The target is acyl carrier protein from Sphingomonas.

Target sequence: MDIASRVRIIASREFSRHIDDVQPETKLVTFGIDYIDIACLAIELQDRLGIELSHAELERLEKPTATVADLIGMVERAKVMA

Starting antibody Fv, with heavy (H:) and light (L:) chains each numbered sequentially: VH: QVQLVQSGAEVKKPGSSVKVSCKASGGTLSNVIVSWVRQAPGQGLEWMGWISTDSGDTNYAQKFQGRVIITADESSNTAYMELNSLKSEDTAVYYCAKSGYPMRSEGGYEYALLLYIWGQGTMVTVSS VL: DIVLTQTPLSLPVSLGDQASISCRSSQSVVHSNGNNYLHWYLQKPGQSPKLLIYKVSSRASGVPDRFSGSGSGTDFTLKISRVEAEDLGVYFCSQHVNTLTVTFGAGTKLELK

A model of the two together, with the target as the first chain:
């Protein structure tokens, strides 16, 4: 299973949304989540995918324009470093 | 998958100190918040404090201010809690717990103090 | 400090019963962002506590949908629609609305009659 699909599944579970609502172009703000939800997702991504996520990467997710694609890109960059 | 593995049980005398370790296995303590919580036998949960592993910043519950020191060593993937001047009432199971990374907001950092993953606990018995 | 008062302290049930646990806070747990920072943990006998529900109603990963949370401001409820043996233990509510400190309720022990 590719990284994009793994990230979408983890996010679908963490945000309690159907996988079809977790598309790369979907803005994270549409899930009605706050920084606690982002923090929980970051824990799941780090632990399930064996990666480390930097403060700078996580801050990019605070922007109202942040999307699932941005989330996937963050994980892809972290996997290269791993 | 991910586990927080704590050091073994300790028996201490009043007036001494204890230092409990909390090591992440199958996961990381990089860029997270680690909290410490204790539970006296038959009692509820009592939050002691946290450390931000990124910045080294700490915050302690008022009850423990001046007696507790929480530290982290990212290179060993381990956090520590040291409790000084032990009394019999400090007899408890001590837990570490992993929380999310602090997020910047307009008013500074906001900390996600949701205790998402817990260690197995360390029994500390204080008796003469 | 915000005090969390749980009722009842002990809740005897039969398997298959519906269960309801109350948590009342001495002050609002509504953060300036509009969210209620009220959470629930379950400690099964002989185990560490585990996150069950966060922000009132969001189930943690792997938590079955028979668990539901509700409430706002100062009054919160955890419900179990059909109690199973694995649900027995002590339920704690928790809050961190100031994002700097954490308090817990005293716990509610869910036990067999």
């Amino acid at each position: 299973m590719d990284i994009a699909s793994r990230v979408r599944i983890i996010a679908s579970r963490e945000f309690s949304r159907h996988i079809d609502d977790v598309q790369p172009e979907t803005k994270l703000v549409t899930f009605g989540i706050d920084y606690i939800d982002i923090a929980c997702l970051a824990i799941e991504l780090q632990d399930r995918l064996g990666i480390e996520l930097s403060h700078a990467e996580l801050e990019r997710l605070e922007k109202p324009t942040a999307t699932v694609a941005d989330l996937i890109g963050m994980v892809e960059r972290a996997k290269v470093m791993a | 998958q991910v586990q927080l593995v704590q050091s073994g049980a300790e028996v201490k005398k009043p007036g001494s100190s204890v230092k409990v370790s909390c090591k992440a296995s199958g996961g990381t303590l990089s860029n997270v918040i680690v909290s410490w919580v204790r539970q006296a036998p038959g009692q509820g949960l009592e939050w002691m404090g946290w450390i931000s592993t990124d910045s080294g910043d700490t915050n302690y519950a008022q009850k423990f201010q001046g007696r507790v020191i929480i530290t982290a060593d990212e290179s060993s993937n381990t956090a520590y809690m040291e409790l000084n001047s032990l009394k019999s009432e400090d007899t408890a199971v001590y837990y570490c717990a992993k929380s999310g990374y602090p997020m910047r907001s307009e008013g500074g950092y906001e900390y996600a103090l949701l205790l998402y993953i817990w260690g197995q606990g360390t029994m500390v018995t204080v008796s003469s | 400090d915000i005090v969390l008062t749980q009722t009842p302290l002990s809740l005897p049930v039969s398997l298959g019963d519906q269960a309801s646990i109350s948590c009342r806070s001495s002050q609002s747990v509504v953060h300036s962002n509009g969210n209620n920072y009220l959470h629930w943990y379950l400690q099964k006998p002989g185990q560490s506590p585990k996150l069950l529900i966060y922000k009132v109603s969001s189930r943690a990963s792997g938590v079955p949908d028979r668990f539901s949370g509700s409430g706002s401001g100062t009054d919160f409820t955890l419900k179990i629609s059909r109690v199973e043996a694995e649900d027995l233990g002590v339920y704690f509510c928790s809050q961190h609305v100031n994002t700097l400190t954490v308090t817990f309720g005293a716990g509610t022990k869910l036990e067999l009659k």

All structures and binding effects described here come from computer prediction, not from laboratory measurement.

## Candidate 1: L:Lys55

The swap L:p.Lys55Leu, in CDR-L2, has a strongly negative predicted effect. L:Lys55 lies against the target's Asp34 and Ile36 and forms salt bridges with Asp34 and Asp37 (unprefixed residues are always the target's). With leucine, no reliable bound pose emerges, which suggests that this acidic patch needs a positive partner. The starting design remains the parent sequence, the best so far.

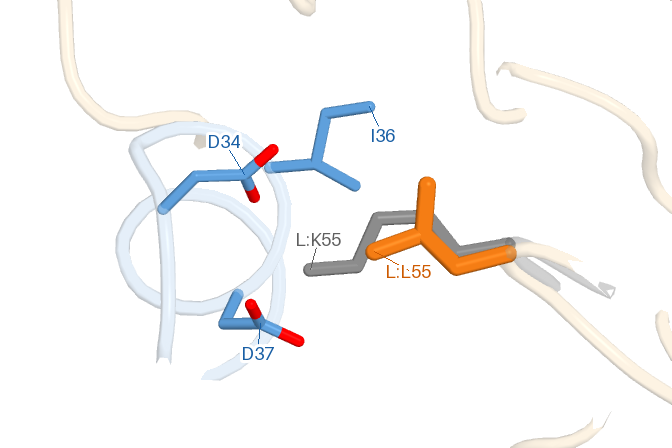
L:p.Lys55Leu overlaid on the earlier pose near Asp34, Ile36 and Asp37, with the old side chain gray, the new one orange and target residues blue. Only one of the repeated predictions is pictured each time, with dashes for its possible hydrogen bonds; the text follows the consensus of the predictions, so the two can differ.

## Candidate 2: L:Tyr54

For the framework swap L:p.Tyr54Arg, the predicted effect is large and positive. Tyrosine offers only a hydrogen bond to Asp37. Arginine forms salt bridges with both Glu14 and Asp37, hydrogen-bonds to the Glu14 backbone and rests against Cys40. Its long, positively charged side chain probably suits the gap between these acids. This becomes the parent sequence.

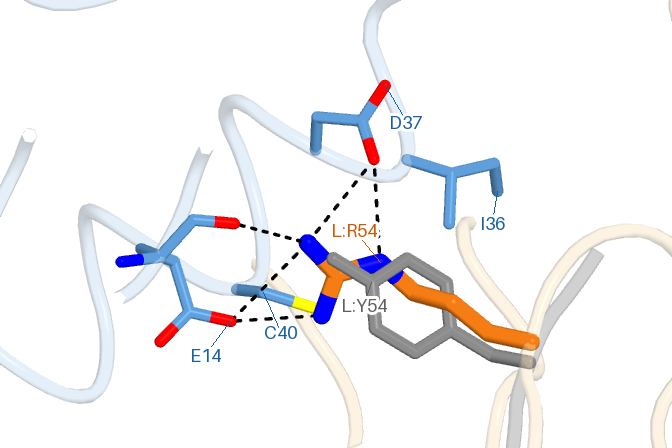
L:p.Tyr54Arg with Glu14, Asp37 and Cys40.

## Candidate 3: H:Tyr109

H:p.Tyr109Phe, in CDR-H3, is predicted to be neutral. Either ring only grazes His55, so the hydroxyl seems to contribute little. The parent sequence stays.

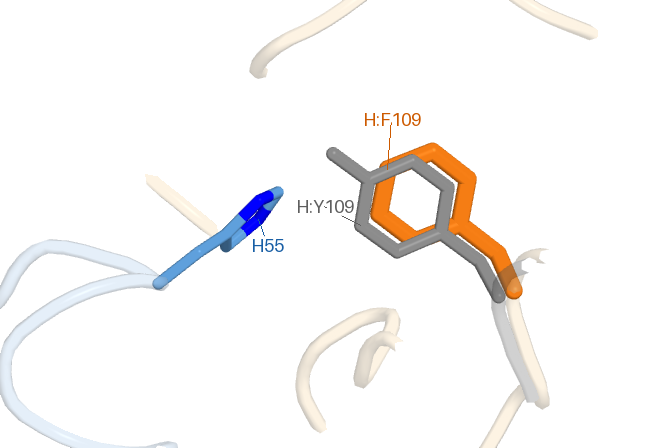
H:p.Tyr109Phe beside His55.

## Candidate 4: H:Arg104

Reversing a CDR-H3 charge with H:p.Arg104Glu makes no appreciable predicted difference. Arginine leans on Glu59 and forms a salt bridge with it, whereas glutamate merely brushes His55 and Glu59. That bridge appears dispensable, perhaps because water competes for it. The swap is not kept.

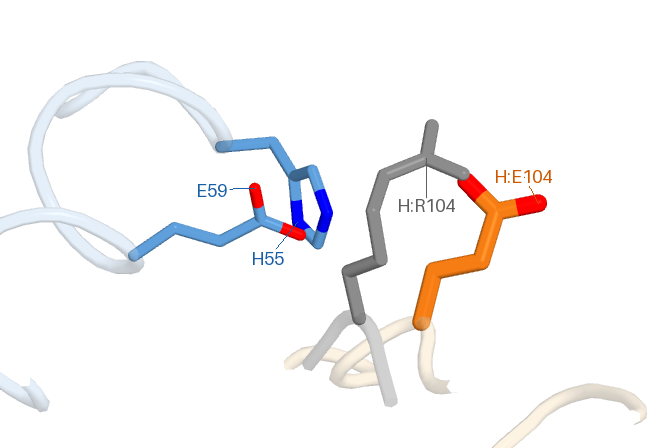
H:p.Arg104Glu with His55 and Glu59.

## Candidate 5: H:Met103

The predicted effect of H:p.Met103Arg, also in CDR-H3, is positive. Methionine sits against Tyr35, Leu58 and Glu62. Arginine gives up Leu58, keeps the others and adds a salt bridge to Glu62, so a long side chain with a polar tip may fit better here.

Elsewhere, H:Tyr101 gains a hydrogen bond to Glu62 and H:Leu114 meets Ile36, while H:Glu110 leaves Tyr35 and L:Tyr37 loses its hydrogen bond to Asp34. The swap joins the parent sequence.

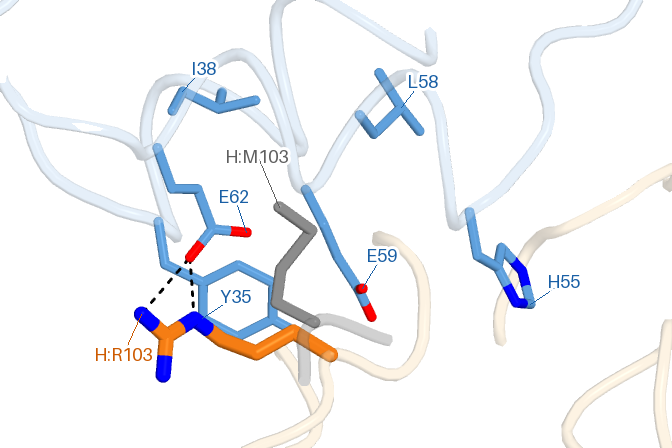
H:p.Met103Arg with Tyr35, Leu58 and Glu62.

## Candidate 6: H:Ser30 and H:Tyr101

Together, H:p.Ser30Tyr in CDR-H1 and H:p.Tyr101Gln in CDR-H3 have a positive predicted effect. H:Tyr30 keeps the backbone hydrogen bond to Gln46 and the contact with Glu52, but lacks serine's hydrogen bond to Glu52. H:Gln101 retains the backbone bond to Tyr35 and the Leu58 contact, shedding the ring's packing with Tyr35, Ile38, Ala39 and His55 and its hydrogen bond to Glu62.

The gain may come from neighbors settling differently: H:Asn31 now hydrogen-bonds to His55, and the H:Pro102 backbone to Tyr35 and His55. Neither swap can be credited alone, and both enter the parent sequence.

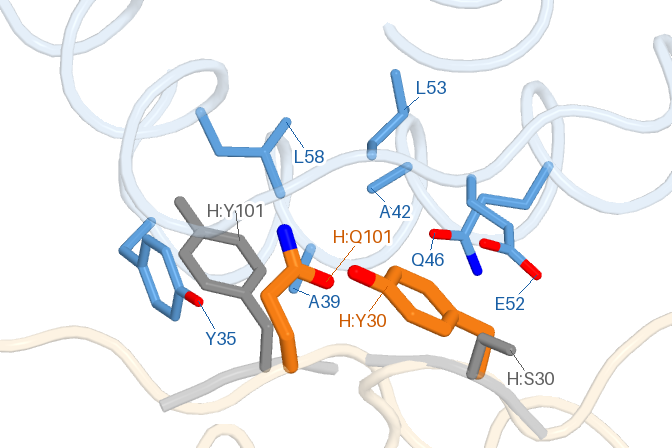
H:p.Ser30Tyr and H:p.Tyr101Gln with Tyr35, Gln46, Glu52 and Leu58.

## Candidate 7: L:Tyr37

With L:p.Tyr37Trp in CDR-L1, predicted binding is essentially unchanged. Tryptophan preserves the contact with Ile36 and adds a hydrogen bond to Asp34, to no evident benefit. Either aromatic seems adequate, and the parent sequence keeps tyrosine.

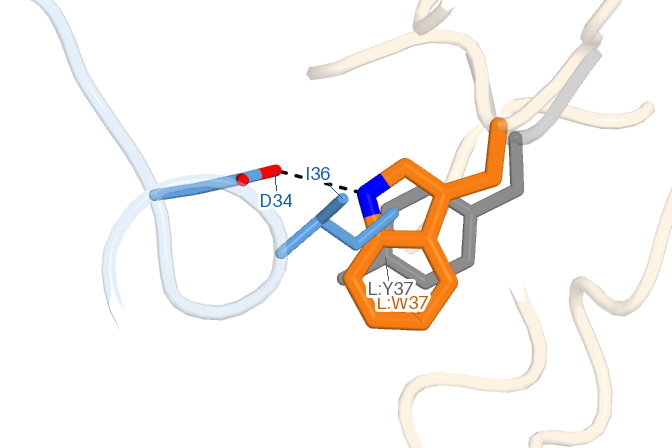
L:p.Tyr37Trp with Asp34 and Ile36.

## Candidate 8: H:Tyr116

H:p.Tyr116Glu, in CDR-H3, has a negative predicted effect. Tyrosine nestles among Glu14, Cys40, Ile43 and Glu44 and hydrogen-bonds to both glutamates. The replacement still reaches Cys40 and Ile43, but loses those bonds and brings a negative charge close to Glu14. Repulsion and lost bonding probably both matter, and the swap is dropped.

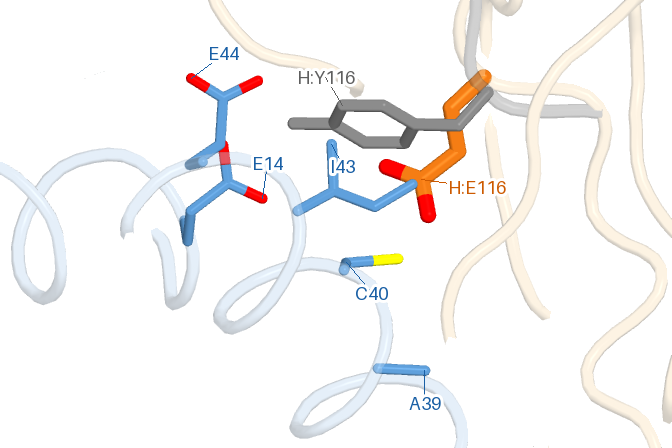
H:p.Tyr116Glu with Glu14, Cys40, Ile43 and Glu44.

## Candidate 9: H:Arg103

The prediction for H:p.Arg103Tyr is neutral. Tyrosine still lies against Tyr35 and Glu62, without arginine's salt bridge or backbone bond to Tyr35. Nearby backbone bonds also disappear, while H:Glu110 and L:Tyr37 gain contact with Tyr35. A large, polar-tipped side chain apparently serves even without a charge. Arginine stays in the parent sequence.

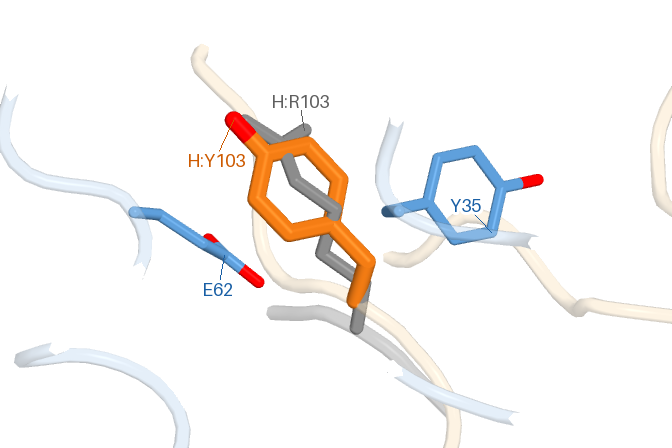
H:p.Arg103Tyr with Tyr35 and Glu62.

## Candidate 10: L:His39

A large negative effect is predicted for L:p.His39Tyr in CDR-L1. Both residues make only glancing contact with Ile36, so their own contacts do not explain it. The bigger ring may disturb its surroundings, since L:Lys55 loses Ile36 and the H:Gln101 and H:Pro102 backbones lose their bonds to Tyr35. Histidine is retained.

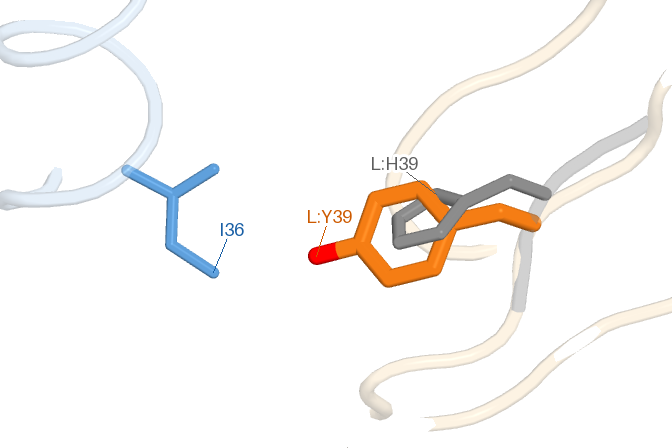
L:p.His39Tyr beside Ile36.

## Candidate 11: H:Gln101 and H:Arg103

Pairing H:p.Gln101Arg with H:p.Arg103Leu gives a negative predicted effect. H:Arg101 keeps Leu58 and gains packing and a hydrogen bond with His55, while H:Leu103 touches Tyr35 but no longer reaches Glu62. The backbone bonds from H:101 through H:103 to Tyr35 all vanish. A less well seated loop is a plausible cause, though neither swap can be singled out. Both are discarded.

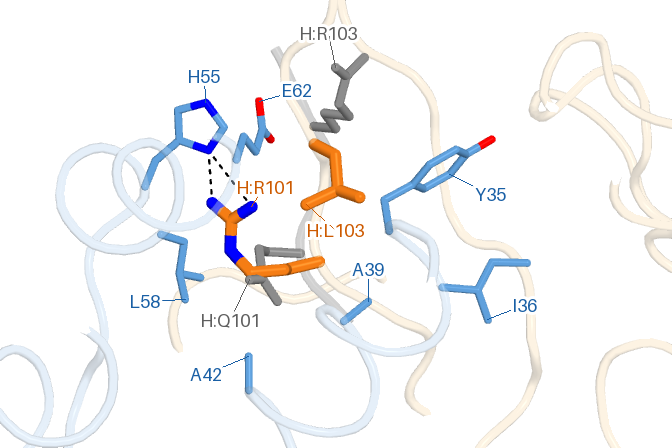
H:p.Gln101Arg and H:p.Arg103Leu with Tyr35, His55, Leu58 and Glu62.

## Candidate 12: H:Asn31 and H:Ser99

For H:p.Asn31Asp in CDR-H1 plus H:p.Ser99Lys in CDR-H3, the predicted effect is strongly negative. In the parent sequence, H:Asn31 hydrogen-bonds to His55 and the Leu53 backbone, and H:Ser99 just skims Ile43. The candidate has no dependable pose to inspect. Aspartate lacks asparagine's hydrogen-bond donor, and lysine may be too long for the space, so either could be responsible. Neither is kept.

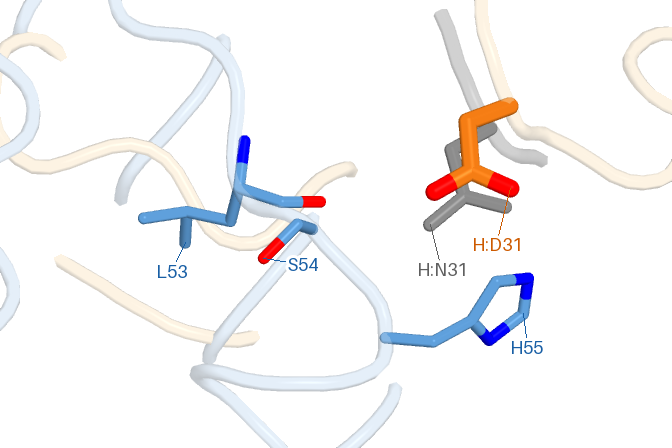
H:p.Asn31Asp overlaid on the earlier pose near Leu53, Ser54 and His55.

## Candidate 13: H:Tyr30 and H:Arg103

The combination of H:p.Tyr30Glu and H:p.Arg103Gly comes out negative in the prediction. H:Glu30 holds the backbone bond to Gln46 but places its charge beside Glu52. Glycine at H:103 forfeits the Tyr35 contacts and the Glu62 salt bridge, and H:Asn31 also lets go of His55. Repulsion and the missing side chain could each contribute. The parent sequence stands.

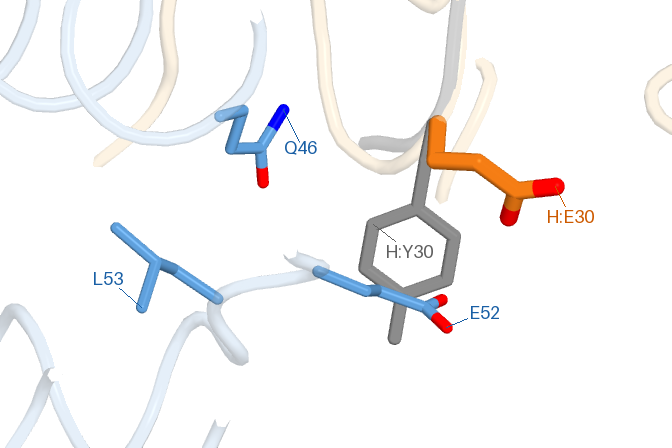
H:p.Tyr30Glu with Gln46, Glu52 and Leu53.

## Candidate 14: H:Gly26

H:p.Gly26Ser, in CDR-H1, has a neutral predicted effect. Both residues are at the fringe of the interface, scarcely reaching Asp47. H:Val2 slips off Asp47 and H:Ala112 off Ile36, at no apparent cost. Glycine remains.

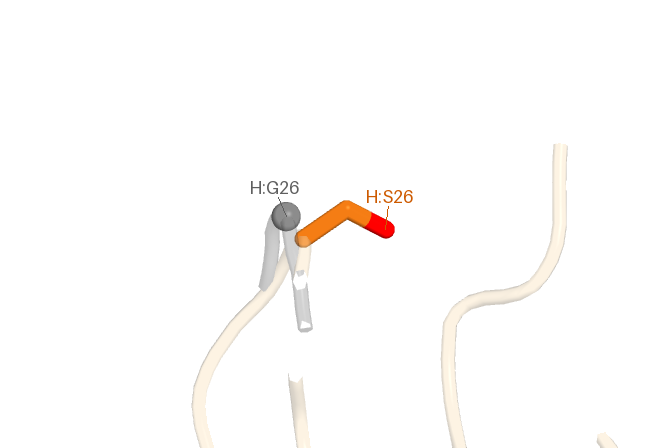
H:p.Gly26Ser, with no target residue near enough to be drawn.

## Candidate 15: L:Arg54

The predicted effect of L:p.Arg54Ser is sharply negative. Serine makes no lasting contact with the target, so the salt bridges to Glu14 and Asp37, the bond to the Glu14 backbone and the Cys40 contact all go. It seems to lack both the reach and the charge for this site. The parent sequence keeps arginine.

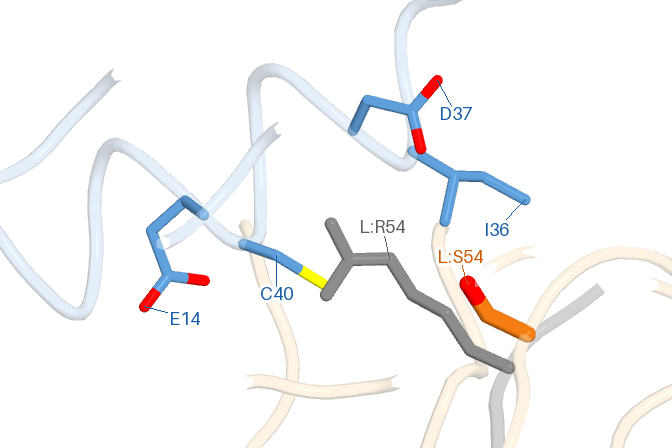
L:p.Arg54Ser with Glu14, Asp37 and Cys40.

## Candidate 16: H:Tyr30 and L:Arg54

Restoring starting residues with H:p.Tyr30Ser and L:p.Arg54Tyr has a large negative predicted effect. H:Ser30 regains its hydrogen bond to Glu52, while L:Tyr54 manages only a hydrogen bond to Asp37 in place of arginine's network. Candidates 2 and 15 point to the lost arginine as the likely main cause, although H:30 may share in it. Neither reversion is kept.

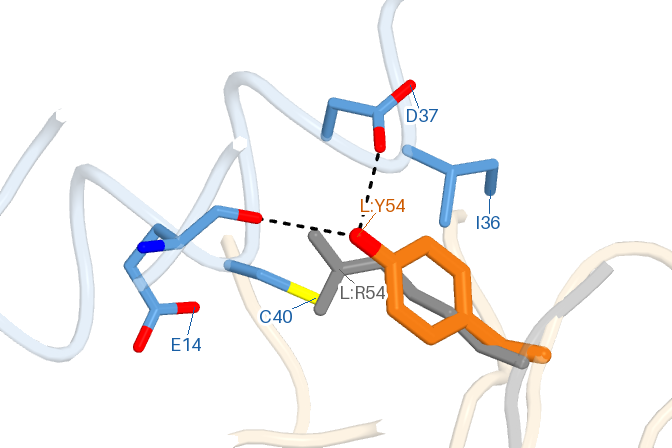
L:p.Arg54Tyr with Glu14, Asp37 and Cys40.

## What the predictions favor

The best design overall is candidate 6, carrying L:p.Tyr54Arg, H:p.Met103Arg, H:p.Ser30Tyr and H:p.Tyr101Gln. Its interface is modelled with confidence, and its predicted binding is far better than the starting design's.

Final sequence: VH: QVQLVQSGAEVKKPGSSVKVSCKASGGTLYNVIVSWVRQAPGQGLEWMGWISTDSGDTNYAQKFQGRVIITADESSNTAYMELNSLKSEDTAVYYCAKSGQPRRSEGGYEYALLLYIWGQGTMVTVSS VL: DIVLTQTPLSLPVSLGDQASISCRSSQSVVHSNGNNYLHWYLQKPGQSPKLLIRKVSSRASGVPDRFSGSGSGTDFTLKISRVEAEDLGVYFCSQHVNTLTVTFGAGTKLELK

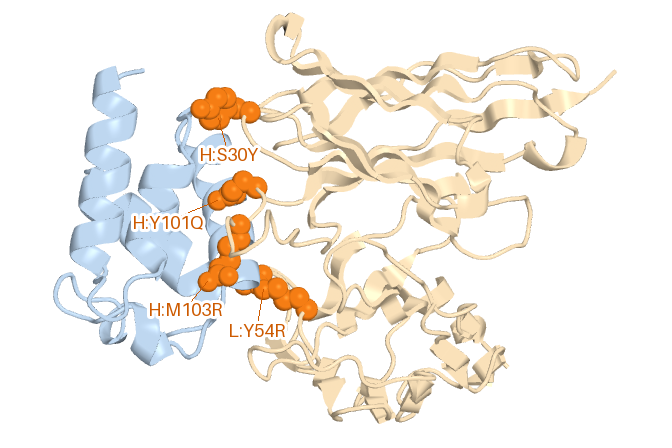
The whole final complex, with the target pale blue, the binder pale orange and side chains that differ from the start as orange spheres.

Above all, the predictions favor long, positive side chains at L:54 and L:55, facing Glu14, Asp34 and Asp37. At H:116 they favor tyrosine, which covers Cys40 and Ile43 while bonding to Glu14 and Glu44. At H:103 they favor a large, polar-tipped residue, arginine or tyrosine, against Tyr35 and Glu62. H:Tyr30 and H:Gln101 are supported as a pair, with H:Asn31 bonding to Leu53 and His55 nearby. The salt bridge from H:Lys98 to Asp47 and the bonds from L:Asn33 and L:Asn35 to Asp34 persist in the final model but are untested.

The changes to avoid are removing the charge at L:54 or L:55, putting an acid at H:116, and enlarging L:His39 to tyrosine. Acids at H:30 or H:31, lysine at H:99, arginine at H:101, and leucine or glycine at H:103 are also suspect, though only on evidence from paired swaps. H:26, H:104, H:109 and L:37 tolerate the swaps tried, so on this acidic target, charge appears to help only where it is well placed.